Engineer: The surface this nanobody covers is a largely helical, acidic patch on a DNA-binding MarR family transcriptional regulator from Deinococcus.

The target sequence is: MSRVLTQAEARVLRALRDGAELTRHTRVERGPYYLMQGRRLSMPLVKQLEEKRLIAPDQSRGSTTTSYTLTPAGHEALEDLQEG

The starting nanobody is: EVQLVESGGGVVQPGGSLRLSCAASGFTVSTRSMYWYRQAAGIERELIAAIFTRGNTYYVDSVKGRFTISRDNSENTMYLQMNSLRAEDTGLYYCARRDGNYSGAGYGGPGLPSWGQGTLVTVSS

Co-folded model of the target and the binder:
Amino acid sequence: MSRVLTQAEARVLRALRDGAELTRHTRVERGPYYLMQGRRLSMPLVKQLEEKRLIAPDQSRGSTTTSYTLTPAGHEALEDLQEG
Amino acid sequence: EVQLVESGGGVVQPGGSLRLSCAASGFTVSTRSMYWYRQAAGIERELIAAIFTRGNTYYVDSVKGRFTISRDNSENTMYLQMNSLRAEDTGLYYCARRDGNYSGAGYGGPGLPSWGQGTLVTVSS
């Protein structure tokens, strides 16, 4: 079952490959928000990438902040985009 | 015909270093994603490091900061530099080449039956 990346998904994966940091920030009485390069990413976008197993939480950066990393599948998905 | 031959294993004390080699034939090492796996007694082979065609790398948490994957096109060889070795690093080490496109089932997996005999690393005090 092949999965097609959207343009938004591919942009996030390329940024992570190139060294950008994606973080989840939890808040009291509000839902979490996601930042990459100083911009908020939508929760559905991040959740879709996680569901496809292309990114995963790496480690906590504090009590309310978690970073994400590309998985090997995320790297491979990007390589396959260049082939067509 | 694609072949991969692992070498460089041996017996080393904790804290020591080894460099493993994966000599390739039938393709150029920089044109495909390549991987190191290890297998400890009683455990399935596990991915520990990858190098992708652009040169970016991936490591599992247990080896981050201690192991470095690299490649050298002039020798058509991939390497794994292993520093600060621990007893839990003991096992057979295998290299593999990515064979095929991304699929939900084939994350980072080598093509089968591409597994060789591996190179044994023993870390003992």
């Amino acid at each position: 079952m092949s999965r097609v990346l959207t343009q938004a998904e591919a942009r996030v994966l390329r940024a992570l490959r190139d060294g950008a940091e994606l973080t989840r920030h939890t808040r009291v009485e509000r839902g979490p928000y996601y930042l990459m390069q100083g911009r908020r990413l939508s929760m559905p976008l991040v959740k879709q990438l996680e569901e496809k197993r292309l990114i995963a939480p790496d480690q906590s950066r504090g009590s309310t902040t978690t970073s994400y990393t590309l998985t090997p599948a995320g790297h491979e998905a990007l390589e396959d985009l260049q082939e067509g | 015909e694609v072949q991969l031959v692992e070498s460089g294993g041996g017996v080393v004390q904790p804290g020591g270093s080894l460099r493993l080699s994966c000599a390739a034939s039938g393709f150029t090492v920089s044109t495909r994603s390549m991987y190191w796996y290890r297998q400890a007694a009683g455990i399935e082979r596990e991915l520990i490091a990858a190098i992708f065609t652009r040169g970016n790398t991936y490591y599992v948490d247990s080896v981050k900061g201690r192991f470095t994957i690299s490649r050298d096109n002039s020798e058509n060889t991939m390497y794994l530099q292993m520093n600060s070795l621990r007893a839990e690093d003991t096992g057979l080490y295998y290299c593999a080449r990515r064979d095929g496109n991304y699929s939900g089932a084939g994350y980072g997996g080598p093509g089968l039956p591409s597994w060789g005999q591996g190179t044994l690393v023993t870390v003992s005090s």

How do they meet?

Analyst: Every structure and outcome here comes from computational prediction, judged at the interface, rather than from measurement. Numbering runs sequentially along each chain, without an antibody scheme. The nanobody's three CDR loops and some framework residues lie against a target helix bearing Pro72, Ala73, His75, Glu76, Glu79 and Asp80.

Engineer: What happens with Ser33Ala in CDR1 and Asn56Tyr in CDR2?

Analyst: This mutant ranks better than the start and becomes the running best. Binder position 33 gives up a hydrogen bond to the target's Glu79 and now only grazes it. Position 56 trades its hydrogen bond to target His75 for one to Asp18, while the longer aromatic side chain rests against Arg17. The changes come together, so neither can take the credit alone.

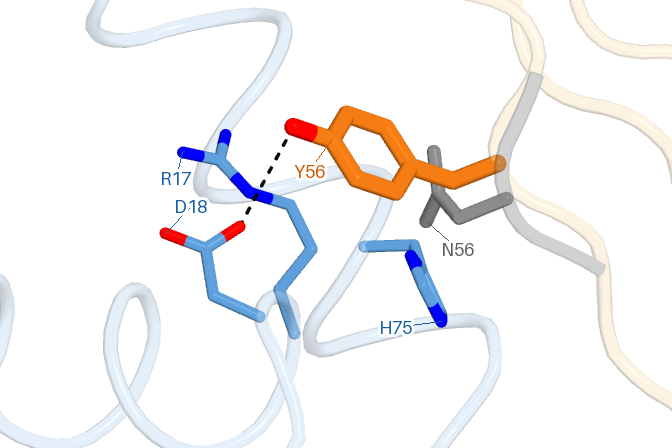
Asn56Tyr, with the old side chain gray, the new one orange, and target Arg17, Asp18 and His75 blue. Here and below, any dashes link polar atoms that lie close in one sampled model; the text counts only contacts that most of the models share.

Engineer: What about Tyr56Phe at that same CDR2 position?

Analyst: It is predicted to be neutral, so tyrosine stays. Removing the hydroxyl removes the hydrogen bond to target Asp18, but the ring still lies against Arg17 and also meets His75. That suggests the bond is worth little, or that the new packing makes up for it.

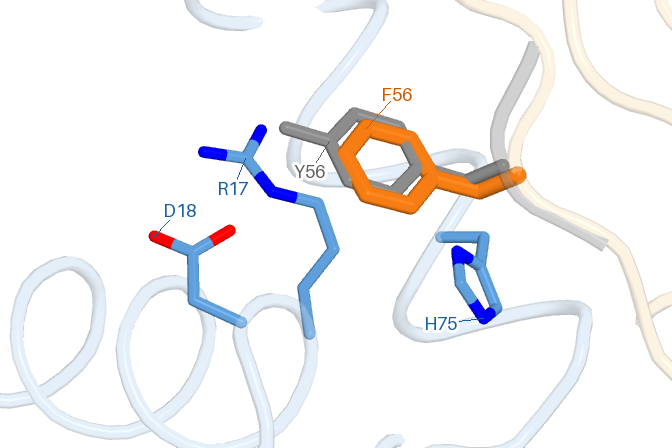
Tyr56Phe beside target Arg17, Asp18 and His75.

Engineer: And Ala33His in CDR1 with Thr57His in CDR2?

Analyst: The pair ranks far worse than the running best. The old residues only brush the target, at Glu79 and His75 respectively, and the mutant cannot be placed reliably. A bulky ring may not fit at one or both sites, but no dependable contacts confirm that.

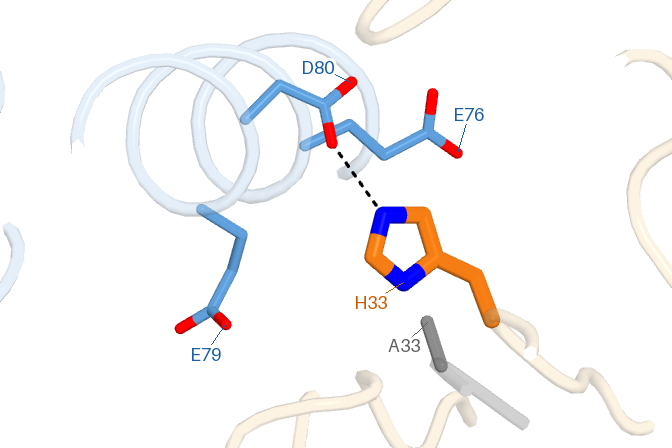
Ala33His with target Glu76, Glu79 and Asp80.

Engineer: How does Asn101Pro in CDR3 fare?

Analyst: Its predicted effect is positive, and it is carried forward. Both residues make only marginal contact with target Asp80, but the binder shifts its position. The backbones of its Ala105 and Gly106 gain hydrogen bonds to target Glu76, and its Tyr107 settles against target Arg3. Meanwhile, binder Arg98 loses a salt bridge to Glu76, and binder Tyr102 leaves target Leu54 and Ala77. Proline restricts the backbone, so it may act by favoring a different loop shape.

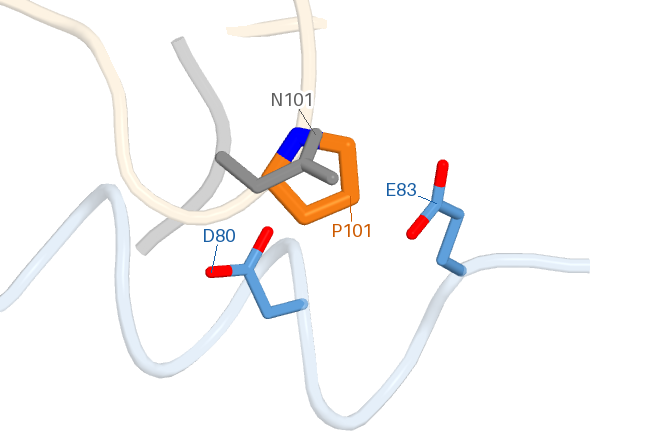
Asn101Pro near target Asp80 and Glu83.

Engineer: What does Phe52Arg do in CDR2?

Analyst: It underperforms severely in silico and is dropped. The binder's phenylalanine lies against target His75 and Glu79, whereas the arginine mutant has no trustworthy placement. A positive charge might seem suited to this acidic helix, but a flexible, charged chain probably cannot replace a flat, nonpolar ring.

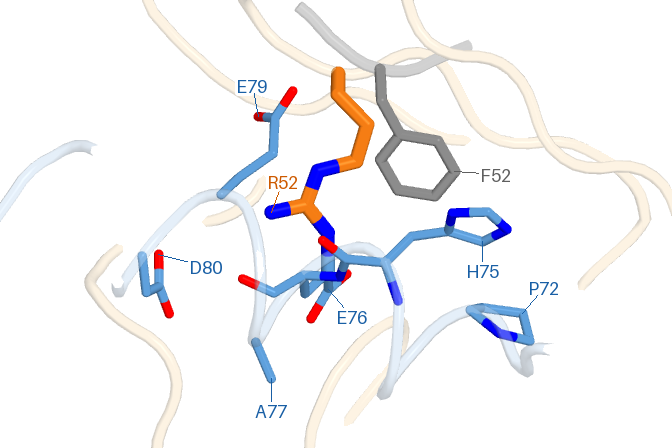
Phe52Arg with target Pro72, His75, Glu76, Ala77, Glu79 and Asp80.

Engineer: And Phe52His?

Analyst: That is also far inferior by the score, with no reliable arrangement of the complex. Histidine keeps a ring, but a smaller and more polar one. Both replacements suggest that the surface formed by target His75 and Glu79 prefers phenylalanine's hydrophobic face.

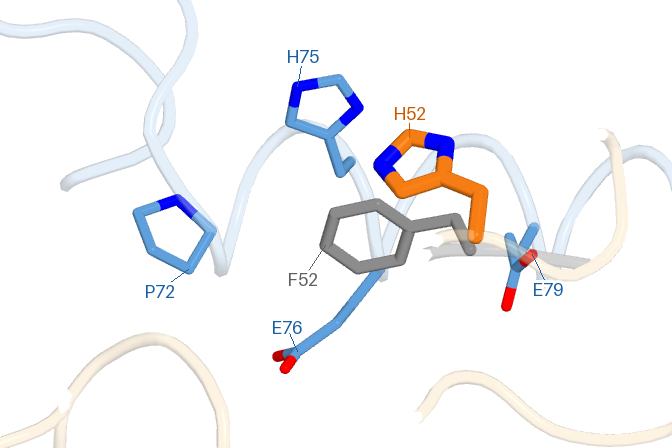
Phe52His laid onto the earlier design's pose, with target Pro72, His75, Glu76 and Glu79.

Engineer: Suppose Phe52His comes with Gly104Ala in CDR3?

Analyst: The predicted effect is strongly negative, and the running best stands. Binder Gly104 only skims target Glu76, and the mutant's position is too uncertain to read new contacts. Since Phe52His does comparable harm alone, this says little about the alanine.

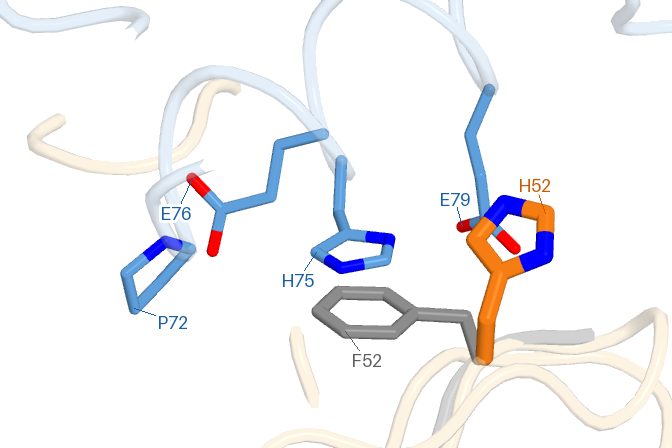
Phe52His from the double mutant, laid onto the earlier design's pose beside target Pro72, His75, Glu76 and Glu79.

Engineer: What comes of Tyr102Gly in CDR3?

Analyst: It outperforms the running best in silico and replaces it. The tyrosine's packing against target Arg3 disappears, and the glycine backbone forms a hydrogen bond to target Asp80. Shedding the ring may give the main chain the room or flexibility to approach that carboxylate.

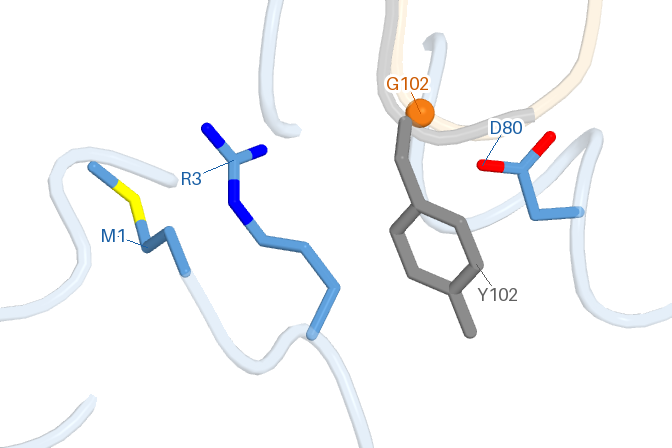
Tyr102Gly with target Met1, Arg3 and Asp80.

Engineer: How about Tyr56Asn in CDR2 together with Gly106Ser in CDR3?

Analyst: The combination is predicted to be beneficial, and both changes are kept. Binder Asn56 still lies against target Arg17, loses the bond to Asp18, and both touches and hydrogen-bonds to His75. Binder Ser106 keeps glycine's backbone bond to target Glu76, nestles against Ala73, and adds hydrogen bonds to Arg3 and Glu76. A hydroxyl can both donate and accept, which suits those oppositely charged partners.

Elsewhere, binder Arg54 meets target Arg17, and binder Pro101 meets target Asp80 as Gly102 loses its bond there. How the gain divides between the two changes is unresolved.

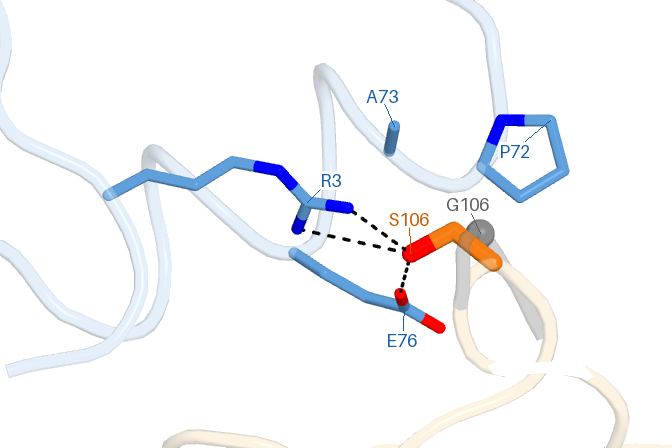
Gly106Ser among target Arg3, Pro72, Ala73 and Glu76.

Engineer: Where does Ala33Val in CDR1 rank?

Analyst: It ranks worse, so alanine stays. Valine makes fuller contact with target Glu79, but binder Arg54 loses a salt bridge to target Glu83, and binder Ser106 loses its bond to target Arg3. The branched side chain may nudge the binder enough to disturb contacts farther away.

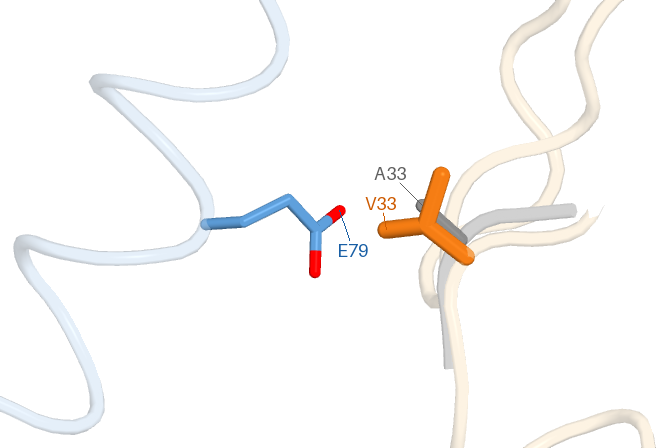
Ala33Val beside target Glu79.

Engineer: What about Asn56His in CDR2 plus Gly102Tyr in CDR3?

Analyst: That mutant is predicted to be strongly deleterious and is set aside. Histidine keeps contact with target Arg17 but loses asparagine's hold on His75. Tyrosine reaches target Ala73, where glycine only brushed Ser2 and Asp80. The binder also loses the Arg54 salt bridge, the Pro101 packing and a hydrogen bond from Tyr107 to target Arg3. Added bulk may unsettle both loops, though either change could dominate.

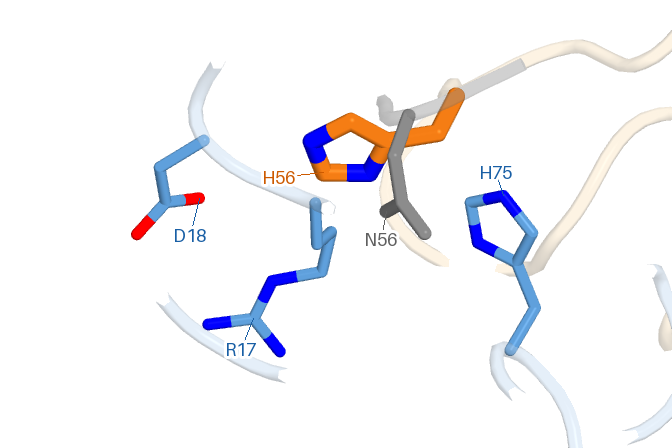
Asn56His with target Arg17, Asp18 and His75.

Engineer: And Ser106Glu in CDR3?

Analyst: It is inferior by the score, so serine remains. Glutamate still touches target Ala73, but the hydrogen bonds to Arg3 and Glu76 vanish, and the binder's neighboring Tyr107 also lets go of Arg3. A longer, negative side chain is plausibly repelled by Glu76 and cannot donate a hydrogen bond as the hydroxyl does.

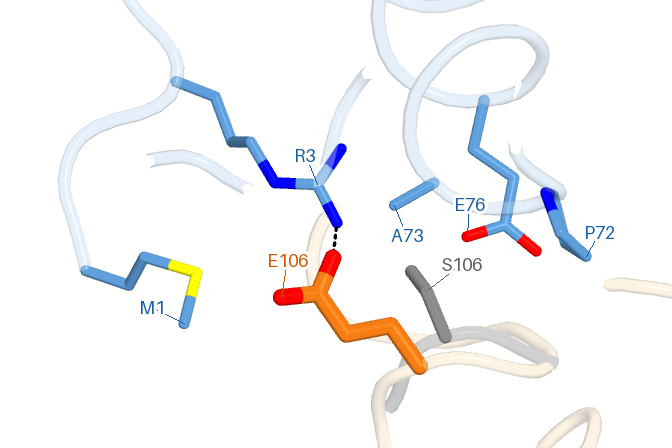
Ser106Glu with target Met1, Arg3, Pro72, Ala73 and Glu76.

Engineer: What is the effect of Arg54Gln in CDR2?

Analyst: It ranks about the same, and the running best keeps arginine. Both side chains rest against target Arg17. Glutamine gives up the salt bridge to target Glu83 but also removes a positive charge from beside Arg17, so the lost attraction and the relieved repulsion may roughly cancel.

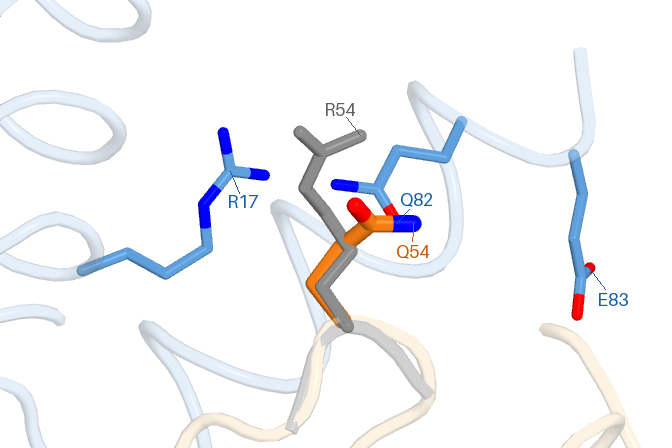
Arg54Gln near target Arg17, Gln82 and Glu83.

Engineer: How do Gly102Asn and Tyr107Gly, both in CDR3, do together?

Analyst: They underperform in silico, and neither is kept. Glycine at 102 has only slight contact with target Ser2 and Asp80, while tyrosine at 107 both lies against and hydrogen-bonds to target Arg3. Neither replacement holds a consistent contact. Losing the tyrosine is a plausible cause, but this mutant does not isolate it.

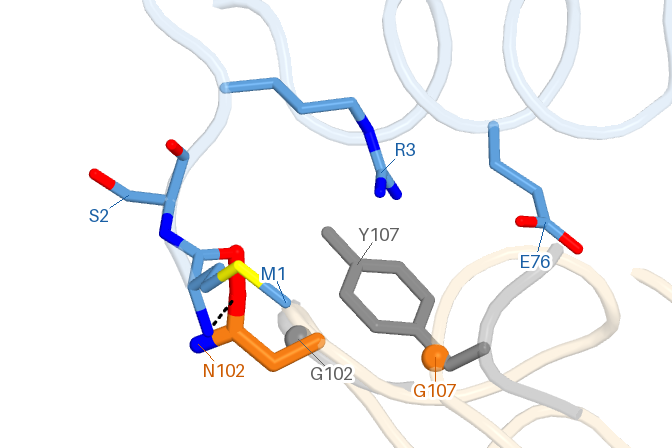
Tyr107Gly and Gly102Asn with target Met1, Ser2, Arg3 and Glu76.

Engineer: What happens with Arg98Tyr and Ser103Phe in the same loop?

Analyst: The mutant ranks far worse and is dropped. In the running best, binder Arg98 lies along target Glu76 and forms a salt bridge with Asp80, while binder Ser103 hardly reaches Glu76. With both aromatics, the model finds no dependable placement. Removing a positive charge from this acidic patch could explain that, as could crowding by either ring.

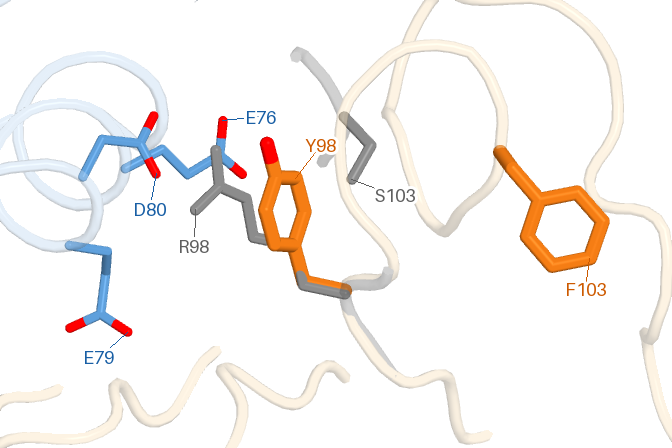
Arg98Tyr and Ser103Phe laid onto the earlier design's pose, with target Glu76, Glu79 and Asp80.

Engineer: And Asn56Tyr in CDR2 with Ser106Asp in CDR3?

Analyst: The predicted effect is strongly negative, leaving the running best unchanged. Tyrosine keeps the packing against target Arg17 and His75 but moves the hydrogen bond from His75 to Asp18. Aspartate retains only the contact with target Ala73, losing serine's bonds to Arg3 and Glu76. This resembles the glutamate mutant and suggests that an acid fits poorly here, although the tyrosine may share the blame.

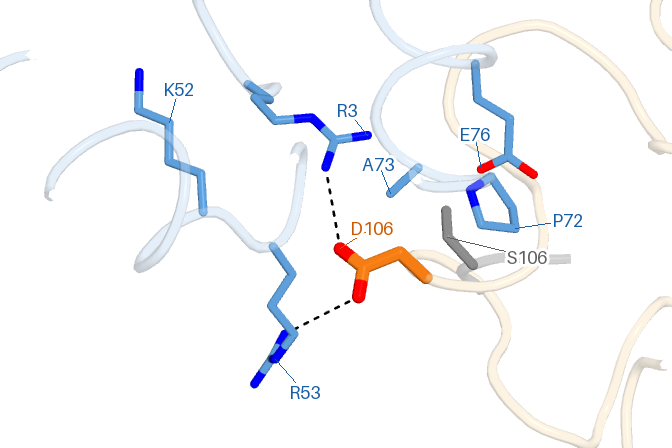
Ser106Asp with target Arg3, Lys52, Arg53, Pro72, Ala73 and Glu76.

Engineer: Which design ranks best overall?

Analyst: The one carrying Ser33Ala, Asn101Pro, Tyr102Gly and Gly106Ser, with position 56 back at its starting asparagine. It ranks far better than the start, and its interface is predicted with confidence.

Its sequence is: EVQLVESGGGVVQPGGSLRLSCAASGFTVSTRAMYWYRQAAGIERELIAAIFTRGNTYYVDSVKGRFTISRDNSENTMYLQMNSLRAEDTGLYYCARRDGPGSGASYGGPGLPSWGQGTLVTVSS

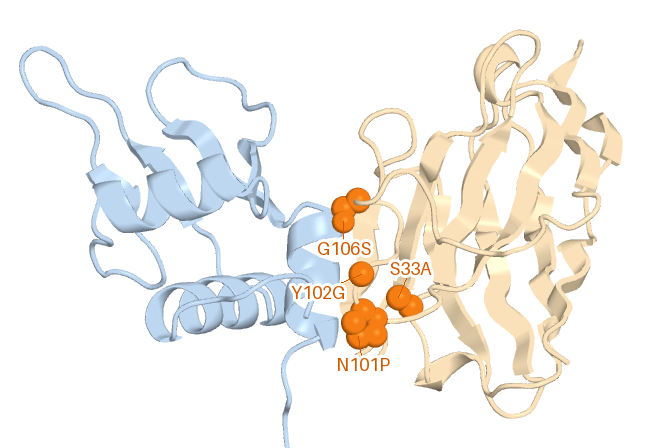
The whole final complex, with the target pale blue, the binder pale orange, and side chains that differ from the start as orange spheres.

Engineer: So what does this target want from a binder?

Analyst: The predictions favor a hydrophobic ring against the helix, surrounded by polar partners for its acids. Binder Phe52 supplies that ring over target His75 and Glu79. Binder Arg98 pairs with target Asp80, and binder Asn56 bonds to His75. The binder's Tyr35 and Thr53 hydrogen-bond to target Glu76 and Glu79 respectively, and its Leu47 and Tyr58 cover target Pro72, though no mutant tests those four.

In CDR3, the predictions favor proline at 101 and glycine at 102, with a small hydroxyl at 106 linking target Arg3 and Glu76, and probably tyrosine at 107 against Arg3. Binder position 54 tolerates glutamine, while position 33 does better with alanine than with valine. The changes to avoid, by these predictions, are extra bulk at 33, polar or charged replacements at 52, an acid at 106 and, less certainly, loss of the positive charge at 98.